The target was the Halobacterial output domain-containing protein from Haloarchaeobius.

Target sequence: MHEDEHTESKATVQRQFDFEGIDPSMAVVQTLAEATEQPPLQVETLFDYIDPDALDTLLRSSGHGDFEPVTSVVFSIEERTVTVGCDGFVVVAGP

Starting nanobody, numbered sequentially along the chain: EVQLVESGGGVVQPGGSLRLSCVASRIISRIGIMAWYRQTPGNQRDWLATIFTSGNAMYADSVKGRFTVSRDNAKNTVYLQMNSLRPEDTALYYCRDLKRKYWGQGTLVTVSS

Co-folded model of the target and the binder:
Amino acid sequence: MHEDEHTESKATVQRQFDFEGIDPSMAVVQTLAEATEQPPLQVETLFDYIDPDALDTLLRSSGHGDFEPVTSVVFSIEERTVTVGCDGFVVVAGP
Amino acid sequence: EVQLVESGGGVVQPGGSLRLSCVASRIISRIGIMAWYRQTPGNQRDWLATIFTSGNAMYADSVKGRFTVSRDNAKNTVYLQMNSLRPEDTALYYCRDLKRKYWGQGTLVTVSS
Repeated sequence: MHEDEHTESKATVQRQFDFEGIDPSMAVVQTLAEATEQPPLQVETLFDYIDPDALDTLLRSSGHGDFEPVTSVVFSIEERTVTVGCDGFVVVAGP
Repeated sequence: EVQLVESGGGVVQPGGSLRLSCVASRIISRIGIMAWYRQTPGNQRDWLATIFTSGNAMYADSVKGRFTVSRDNAKNTVYLQMNSLRPEDTALYYCRDLKRKYWGQGTLVTVSS
């Protein structure tokens, strides 16, 4: 069993991704679907809060191998806090 | 205003295949994140697949492994390849521009013996 196996708490879900294989916005949608126990239809809702193409561009434009420019993006969606790191982590916390 | 036009629907036997197309009007220089849905009478539209600008895609469990979404950005077109069709796949199929929130008019797929 992996450390990111289901959590008993509904408050926080955390997953690690390889952004060379998955878009950061896709990773957010998948993590959000798990946190809400809903299918990935959350992509449409995401557009009400953040532009997924802009998110993907920002996180992929960080310096190569250097962590100084941008480390993460934090935003809110439907009373949840979403954190997306350039190293591939995604955290959905709350409500 | 962007207008989406689905095509490629028709009547097919179980186990058959169809390829649907969704063409966006020339007003838009390129399409963004696009999705496919389907609807049966008396029910809400069911999400099937989303294709991101990168070409990466997500699928509903009900169609994973049977349906493949793809895009041709030069033609402002998204495709849905449907294989191993079943009678329960009979529905009106819609594409949607998720950023602009437009729906197409739909294309009917009928799977029957």

Every structure and effect here was predicted by computer, with nothing measured in a lab.

The first step, R96W with K101N, was predicted to destabilize the complex severely. In the binder's CDR3, Arg96 and Lys101 had formed salt bridges with target Glu44 and Asp48, respectively. Neutral replacements could not pair with those charges, which may be why no reliable binding mode emerged.

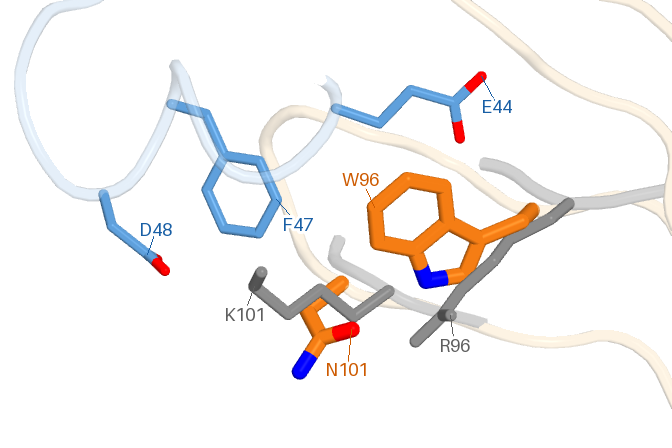
R96W and K101N, with old side chains gray, new ones orange, and target Glu44, Phe47 and Asp48 blue. In every panel, a dashed line is a polar contact in that particular model; the description keeps to bonds found in a majority of the models.

N56T in CDR2 was also predicted to be strongly destabilizing. Asn56 had hydrogen-bonded to target Asp23 and rested against Met26. The variant could not be placed with confidence, perhaps because the shorter, branched threonine could not reproduce the amide's reach.

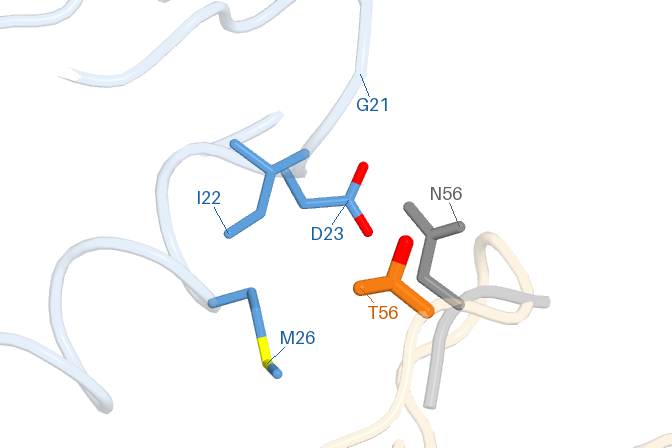
N56T beside target Gly21, Asp23 and Met26.

With I33Y in CDR1, the prediction was a less stable complex. Tyrosine kept isoleucine's packing against target Phe47 and Pro52 and added Asp53, but binder Leu98 lost target Val43. The larger ring may have disturbed the packing nearby.

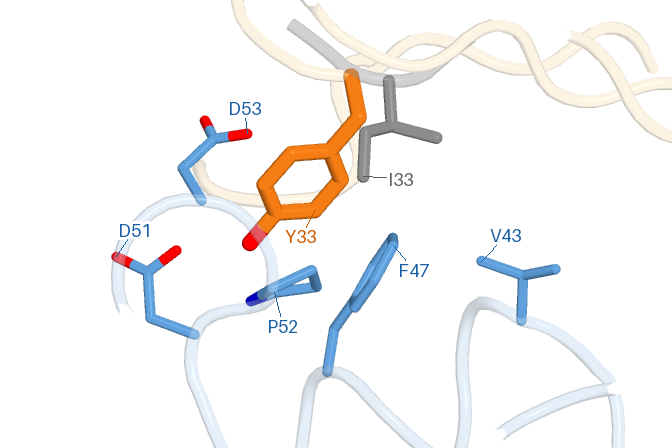
I33Y among target Val43, Phe47, Pro52 and Asp53.

Together, M34T and F52W were predicted to stabilize the complex, and this variant replaced the starting design as the running best. In CDR2, Phe52 had lain against target Ser25 and Met26. Tryptophan covered Asp23 and Met26 and hydrogen-bonded to Ser25, something a phenyl ring cannot do. Binder position 34 made no lasting contact either way, and binder Lys99 lost its packing with target Phe47.

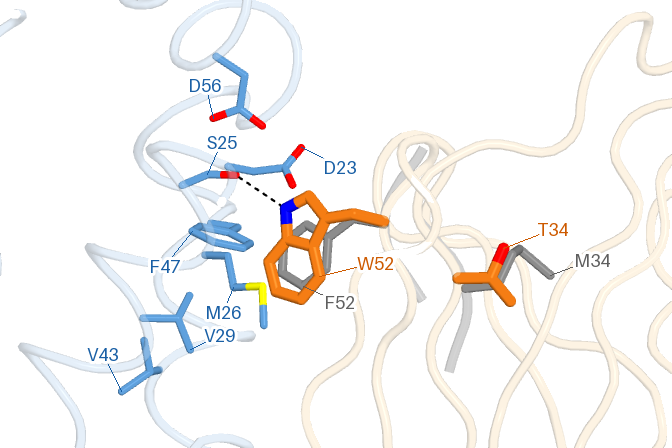
F52W and M34T with target Asp23, Ser25 and Met26.

W52V brought a large predicted destabilization and left no trustworthy pose. Valine was probably too small to span target Asp23 and Met26, and its side chain offered Ser25 no hydrogen bond.

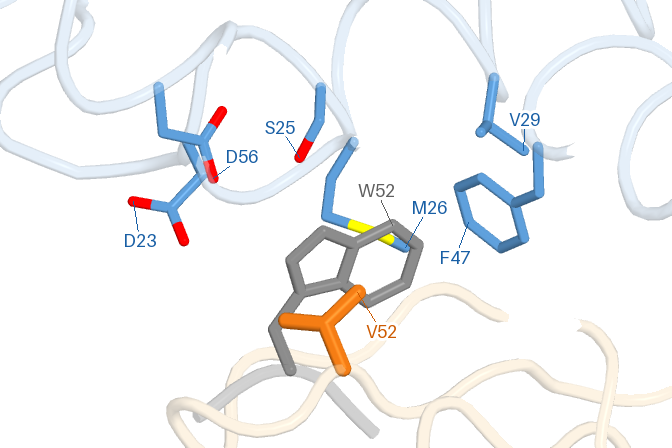
W52V facing target Asp23, Ser25 and Met26.

The next step paired S29P with W52Y and was predicted to destabilize the complex greatly. Ser29 in CDR1 had no stable target contact, and the variant's placement was uncertain. Tyrosine's hydroxyl may have been poorly positioned for target Ser25, or proline may have distorted the loop.

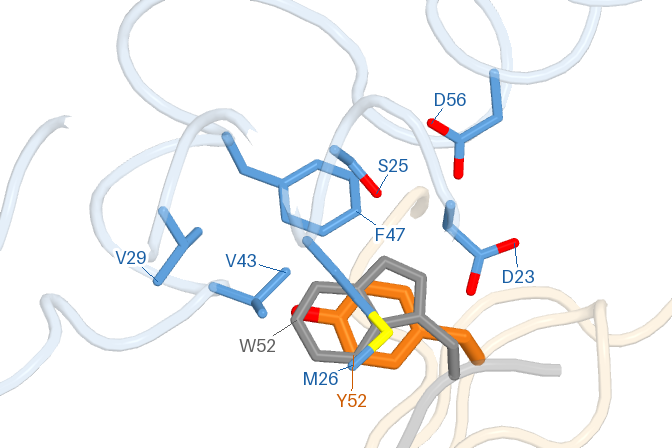
W52Y near target Asp23, Ser25 and Met26.

Predicted stability fell sharply with S54G and N56S. Both original CDR2 residues had hydrogen-bonded to target Asp23, and in the running best Asn56 also reached the backbone of target Gly21. Only packing between Ser56 and target Met26 survived, suggesting that the carboxylate needed well-placed donors.

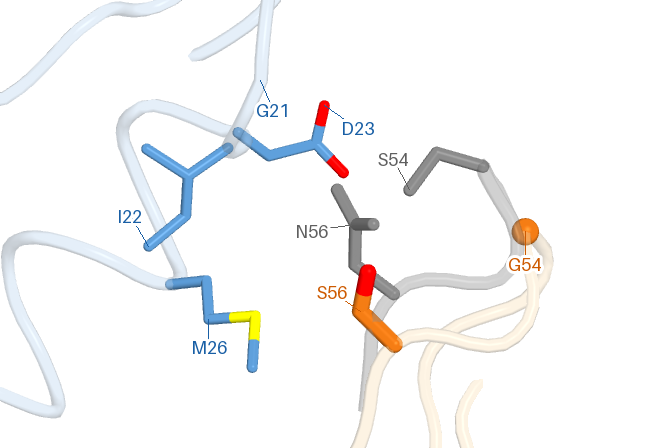
S54G and N56S around target Gly21, Asp23 and Met26.

I33S plus K101Y was predicted to leave the complex far less stable. The mutations removed a hydrophobic partner for target Pro52 and the charge that paired with target Asp48. No convincing pose remained, and either loss could have been responsible.

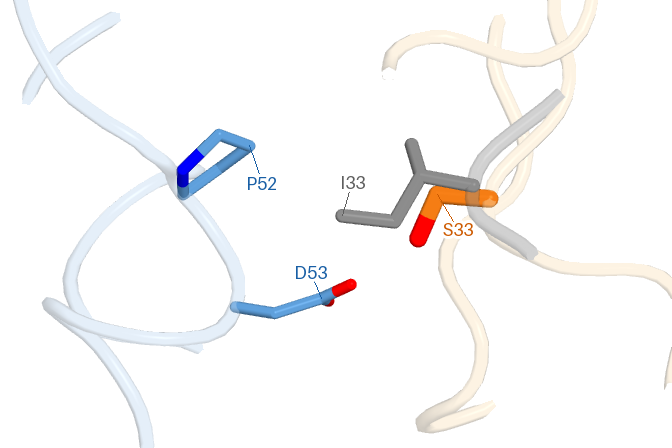
I33S laid onto the earlier design's pose, beside target Pro52 and Asp53.

Reverting with W52F alone was predicted to destabilize the complex. Phenylalanine held on to target Met26 but gave up the Asp23 packing and the Ser25 hydrogen bond. Because binder Thr34 stayed in place, this step isolated a benefit from tryptophan itself.

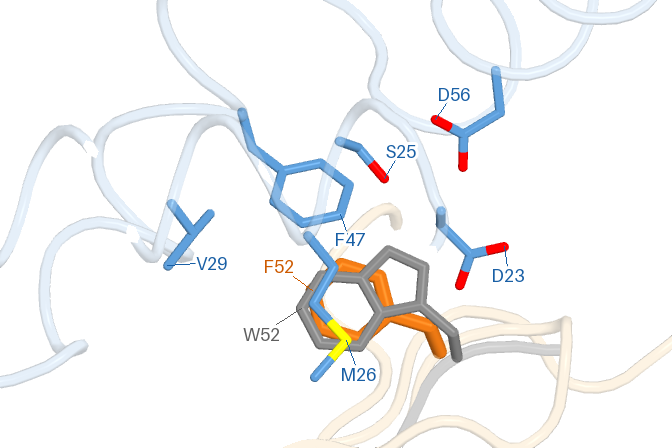
W52F against target Asp23, Ser25 and Met26.

I31L with T50A was predicted to be stabilizing and became the running best. Position 31 in CDR1 had no persistent target contact before or after, while Ala50 in CDR2 only grazed target Val43. Elsewhere, binder Tyr37 gained packing with target Glu44, and binder Lys99 with target Phe47. The benefit may have been indirect, and neither mutation could be credited alone.

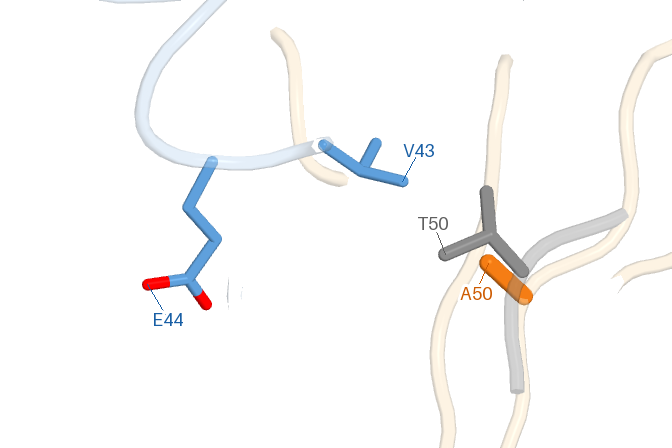
T50A next to target Val43 and Glu44.

For W52I, the prediction was a heavy loss of stability. Trp52 by then touched target Asp23, Met26, Val29 and Val43 while bonding to Ser25. Isoleucine gave no dependable pose, suggesting that hydrophobicity alone could not replace the broad indole ring.

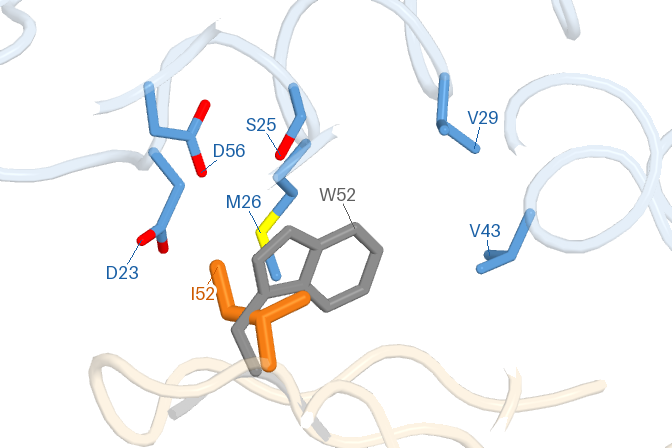
W52I overlaid on the earlier design's pose, with target Asp23, Ser25, Met26 and Val29.

L98M in CDR3 was predicted to stabilize the complex and was carried forward. Leucine had contacted target Val43 and Phe47, whereas methionine contacted Leu41 and Phe47. In the binder's framework, Tyr37 left target Glu44 to hydrogen-bond with the backbone of Leu41, and the backbones of binder Arg45 and Trp47 bonded to target Gln42. Binder Lys99 again lost target Phe47. The longer, flexible side chain plausibly let the framework settle against this target loop.

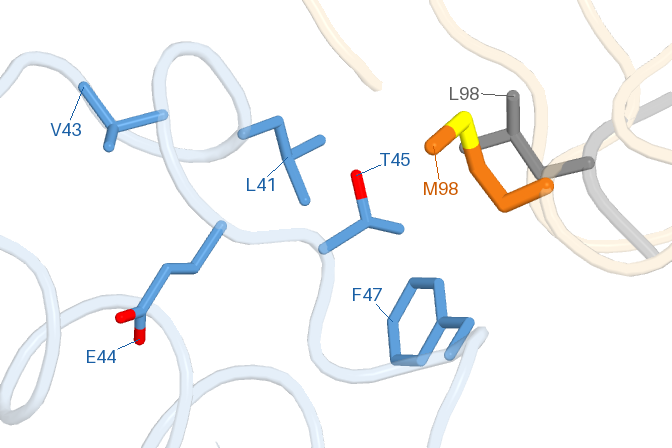
L98M among target Leu41, Val43, Glu44 and Phe47.

Combining W52I and K99Y was predicted to destabilize the complex badly. Isoleucine had already fared poorly at that position, and tyrosine also removed the CDR3 lysine's salt bridges to target Asp51 and Asp53. The binding mode was unresolved, as was the separate cost of losing lysine.

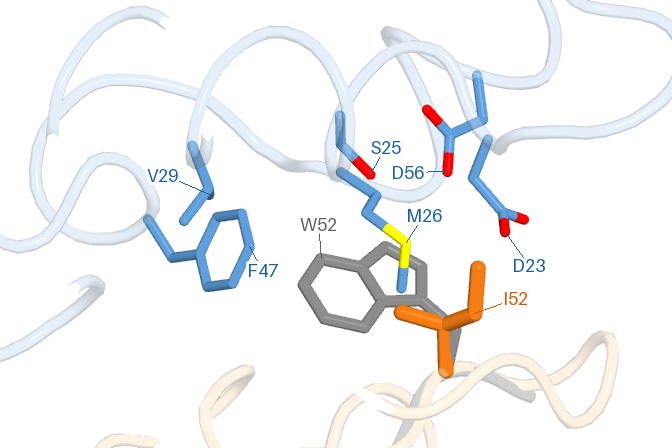
W52I superimposed on the earlier design's pose, near target Ser25, Met26 and Val29.

W52F, retried on the new running best, produced a large predicted destabilization. Phenylalanine still packed against target Ser25 and Met26 but lost Asp23, Val29 and the Ser25 hydrogen bond. The framework bonds to target Leu41 and Gln42 vanished too, which may explain the steeper penalty this time.

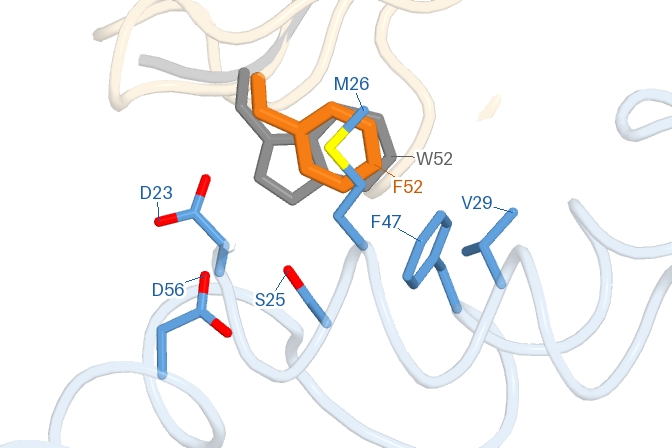
W52F with target Asp23, Ser25, Met26 and Val29.

M98G was predicted to make the complex less stable. Methionine's packing with target Leu41 and Phe47 gave way to glancing contact with Phe47, Asp51 and Pro52. The binder shifted, bringing its Ile33 to target Asp53 and its Tyr37 to target Glu44, but that apparently did not offset losing the side chain and the framework hydrogen bonds.

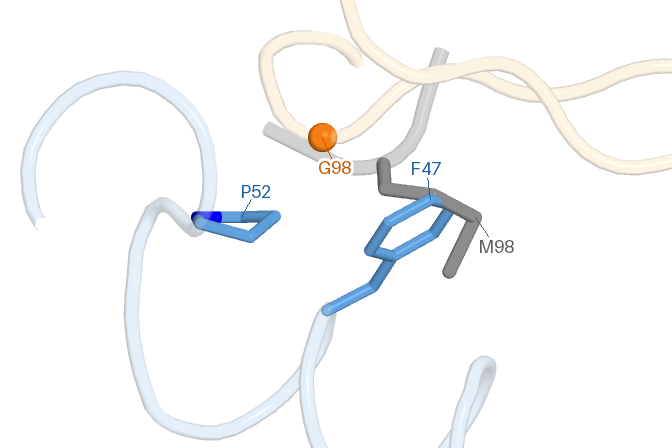
M98G near target Phe47 and Pro52, with the old binder laid onto the new pose.

A50T together with W52F was predicted to be highly destabilizing. Ala50 had only brushed target Leu41, while threonine packed against Val43. Phe52 again lacked the bond to target Ser25, and the framework bonds disappeared, although binder Thr53 gained one to target Asp53. Since W52F alone was already very costly, threonine's share was unclear.

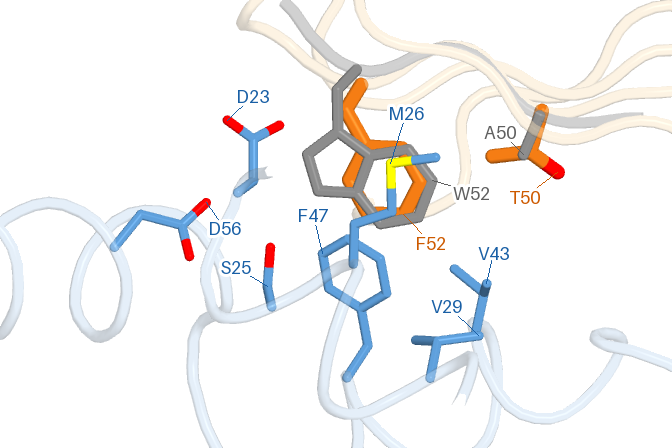
A50T and W52F beside target Ser25, Met26 and Val43.

The double reversion W52F and M98L greatly lowered predicted stability. Leu98 returned to target Val43 and Phe47, and binder Tyr37 to target Glu44, with the framework bonds to Leu41 and Gln42 gone. Phe52 packed against target Asp23, Ser25 and Met26 but lacked Val29 and the hydrogen bond, so both patches probably suffered.

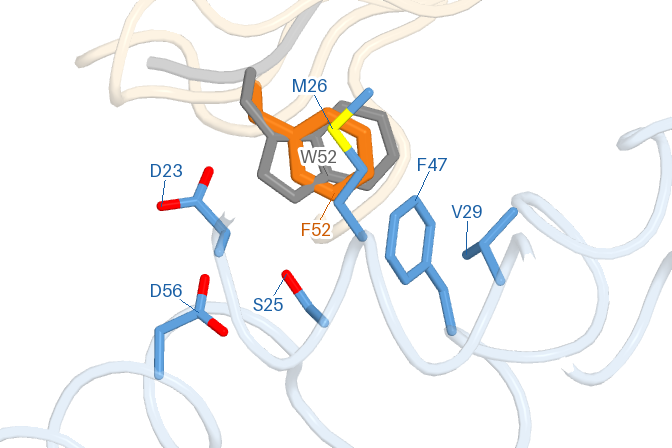
W52F alongside target Asp23, Ser25, Met26 and Val29.

I33V with M58R was predicted to destabilize the complex severely. Valine preserved the contacts with target Phe47 and Pro52. In CDR2, Arg58 kept target Val29 and Gln30 but lost Met26 and Pro40, and the framework bonds also broke. A charge on this largely hydrophobic patch seemed the likelier cause, though it was not tested alone.

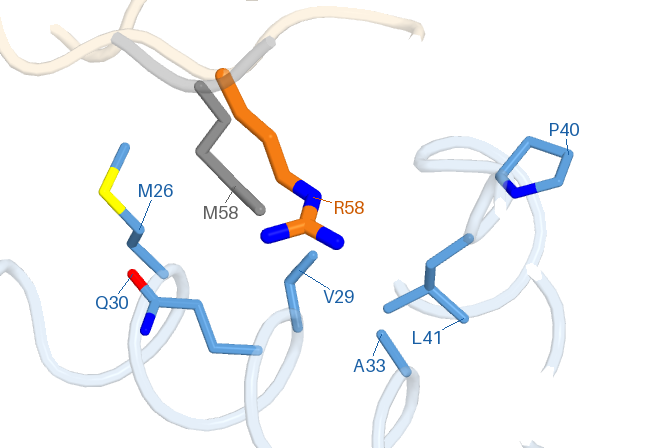
M58R among target Met26, Val29, Gln30 and Pro40.

I33L and R96I were jointly predicted to destabilize the complex. Leucine retained target Phe47 and Pro52, and neither residue at binder position 96 made steady contact in this background, so direct contacts did not explain the result. In the framework, Tyr37 and Arg45 lost their hydrogen bonds, and Trp47 traded target Pro40 for Glu44.

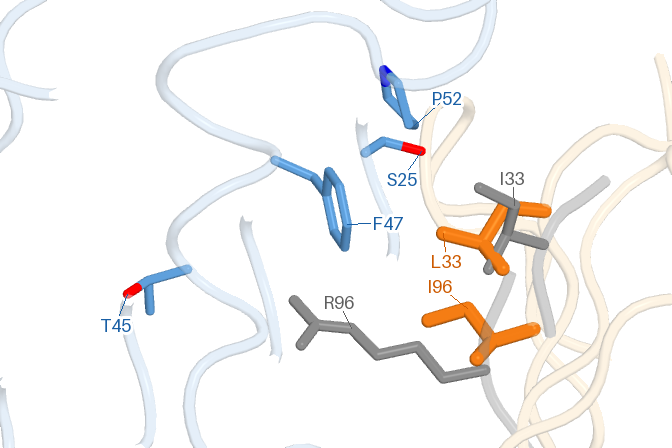
I33L and R96I with target Thr45, Phe47 and Pro52.

The best design overall carried I31L, M34T, T50A, F52W and L98M, and its complex was predicted to be far more stable than the starting one, with a confidently modelled interface.

Final sequence: EVQLVESGGGVVQPGGSLRLSCVASRIISRLGITAWYRQTPGNQRDWLAAIWTSGNAMYADSVKGRFTVSRDNAKNTVYLQMNSLRPEDTALYYCRDMKRKYWGQGTLVTVSS

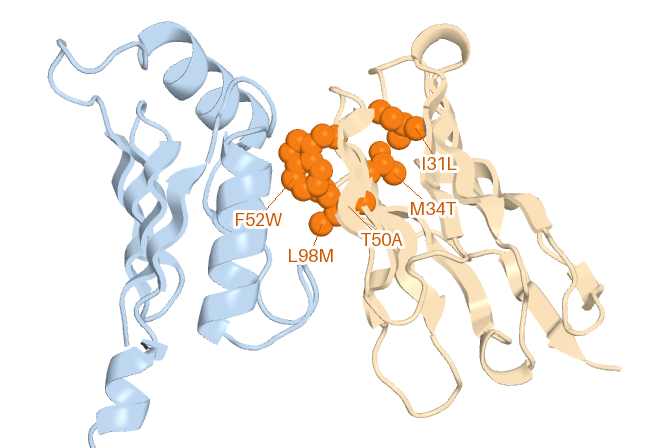
The whole final complex, with the target pale blue, the binder pale orange and side chains that differ from the start as orange spheres.

Above all, the predictions favored tryptophan at binder position 52, covering target Asp23, Met26 and Val29 while hydrogen-bonding to Ser25. Around it, they favored keeping the donors Ser54 and Asn56 for target Asp23, and the uncharged Met58 for target Met26 and Pro40. Target Phe47 suited the binder's hydrophobic Ile33 and Met98, the latter accompanied by framework bonds to target Leu41 and Gln42. Binder Lys99 supplied a positive charge for target Asp51 and Asp53.

The predictions disfavored every replacement tried for binder Trp52, along with tyrosine at 33, threonine at 56 and glycine at 98. Placing arginine at 58 or stripping positive residues from CDR3 also looked worth avoiding, although that evidence came only from paired mutations.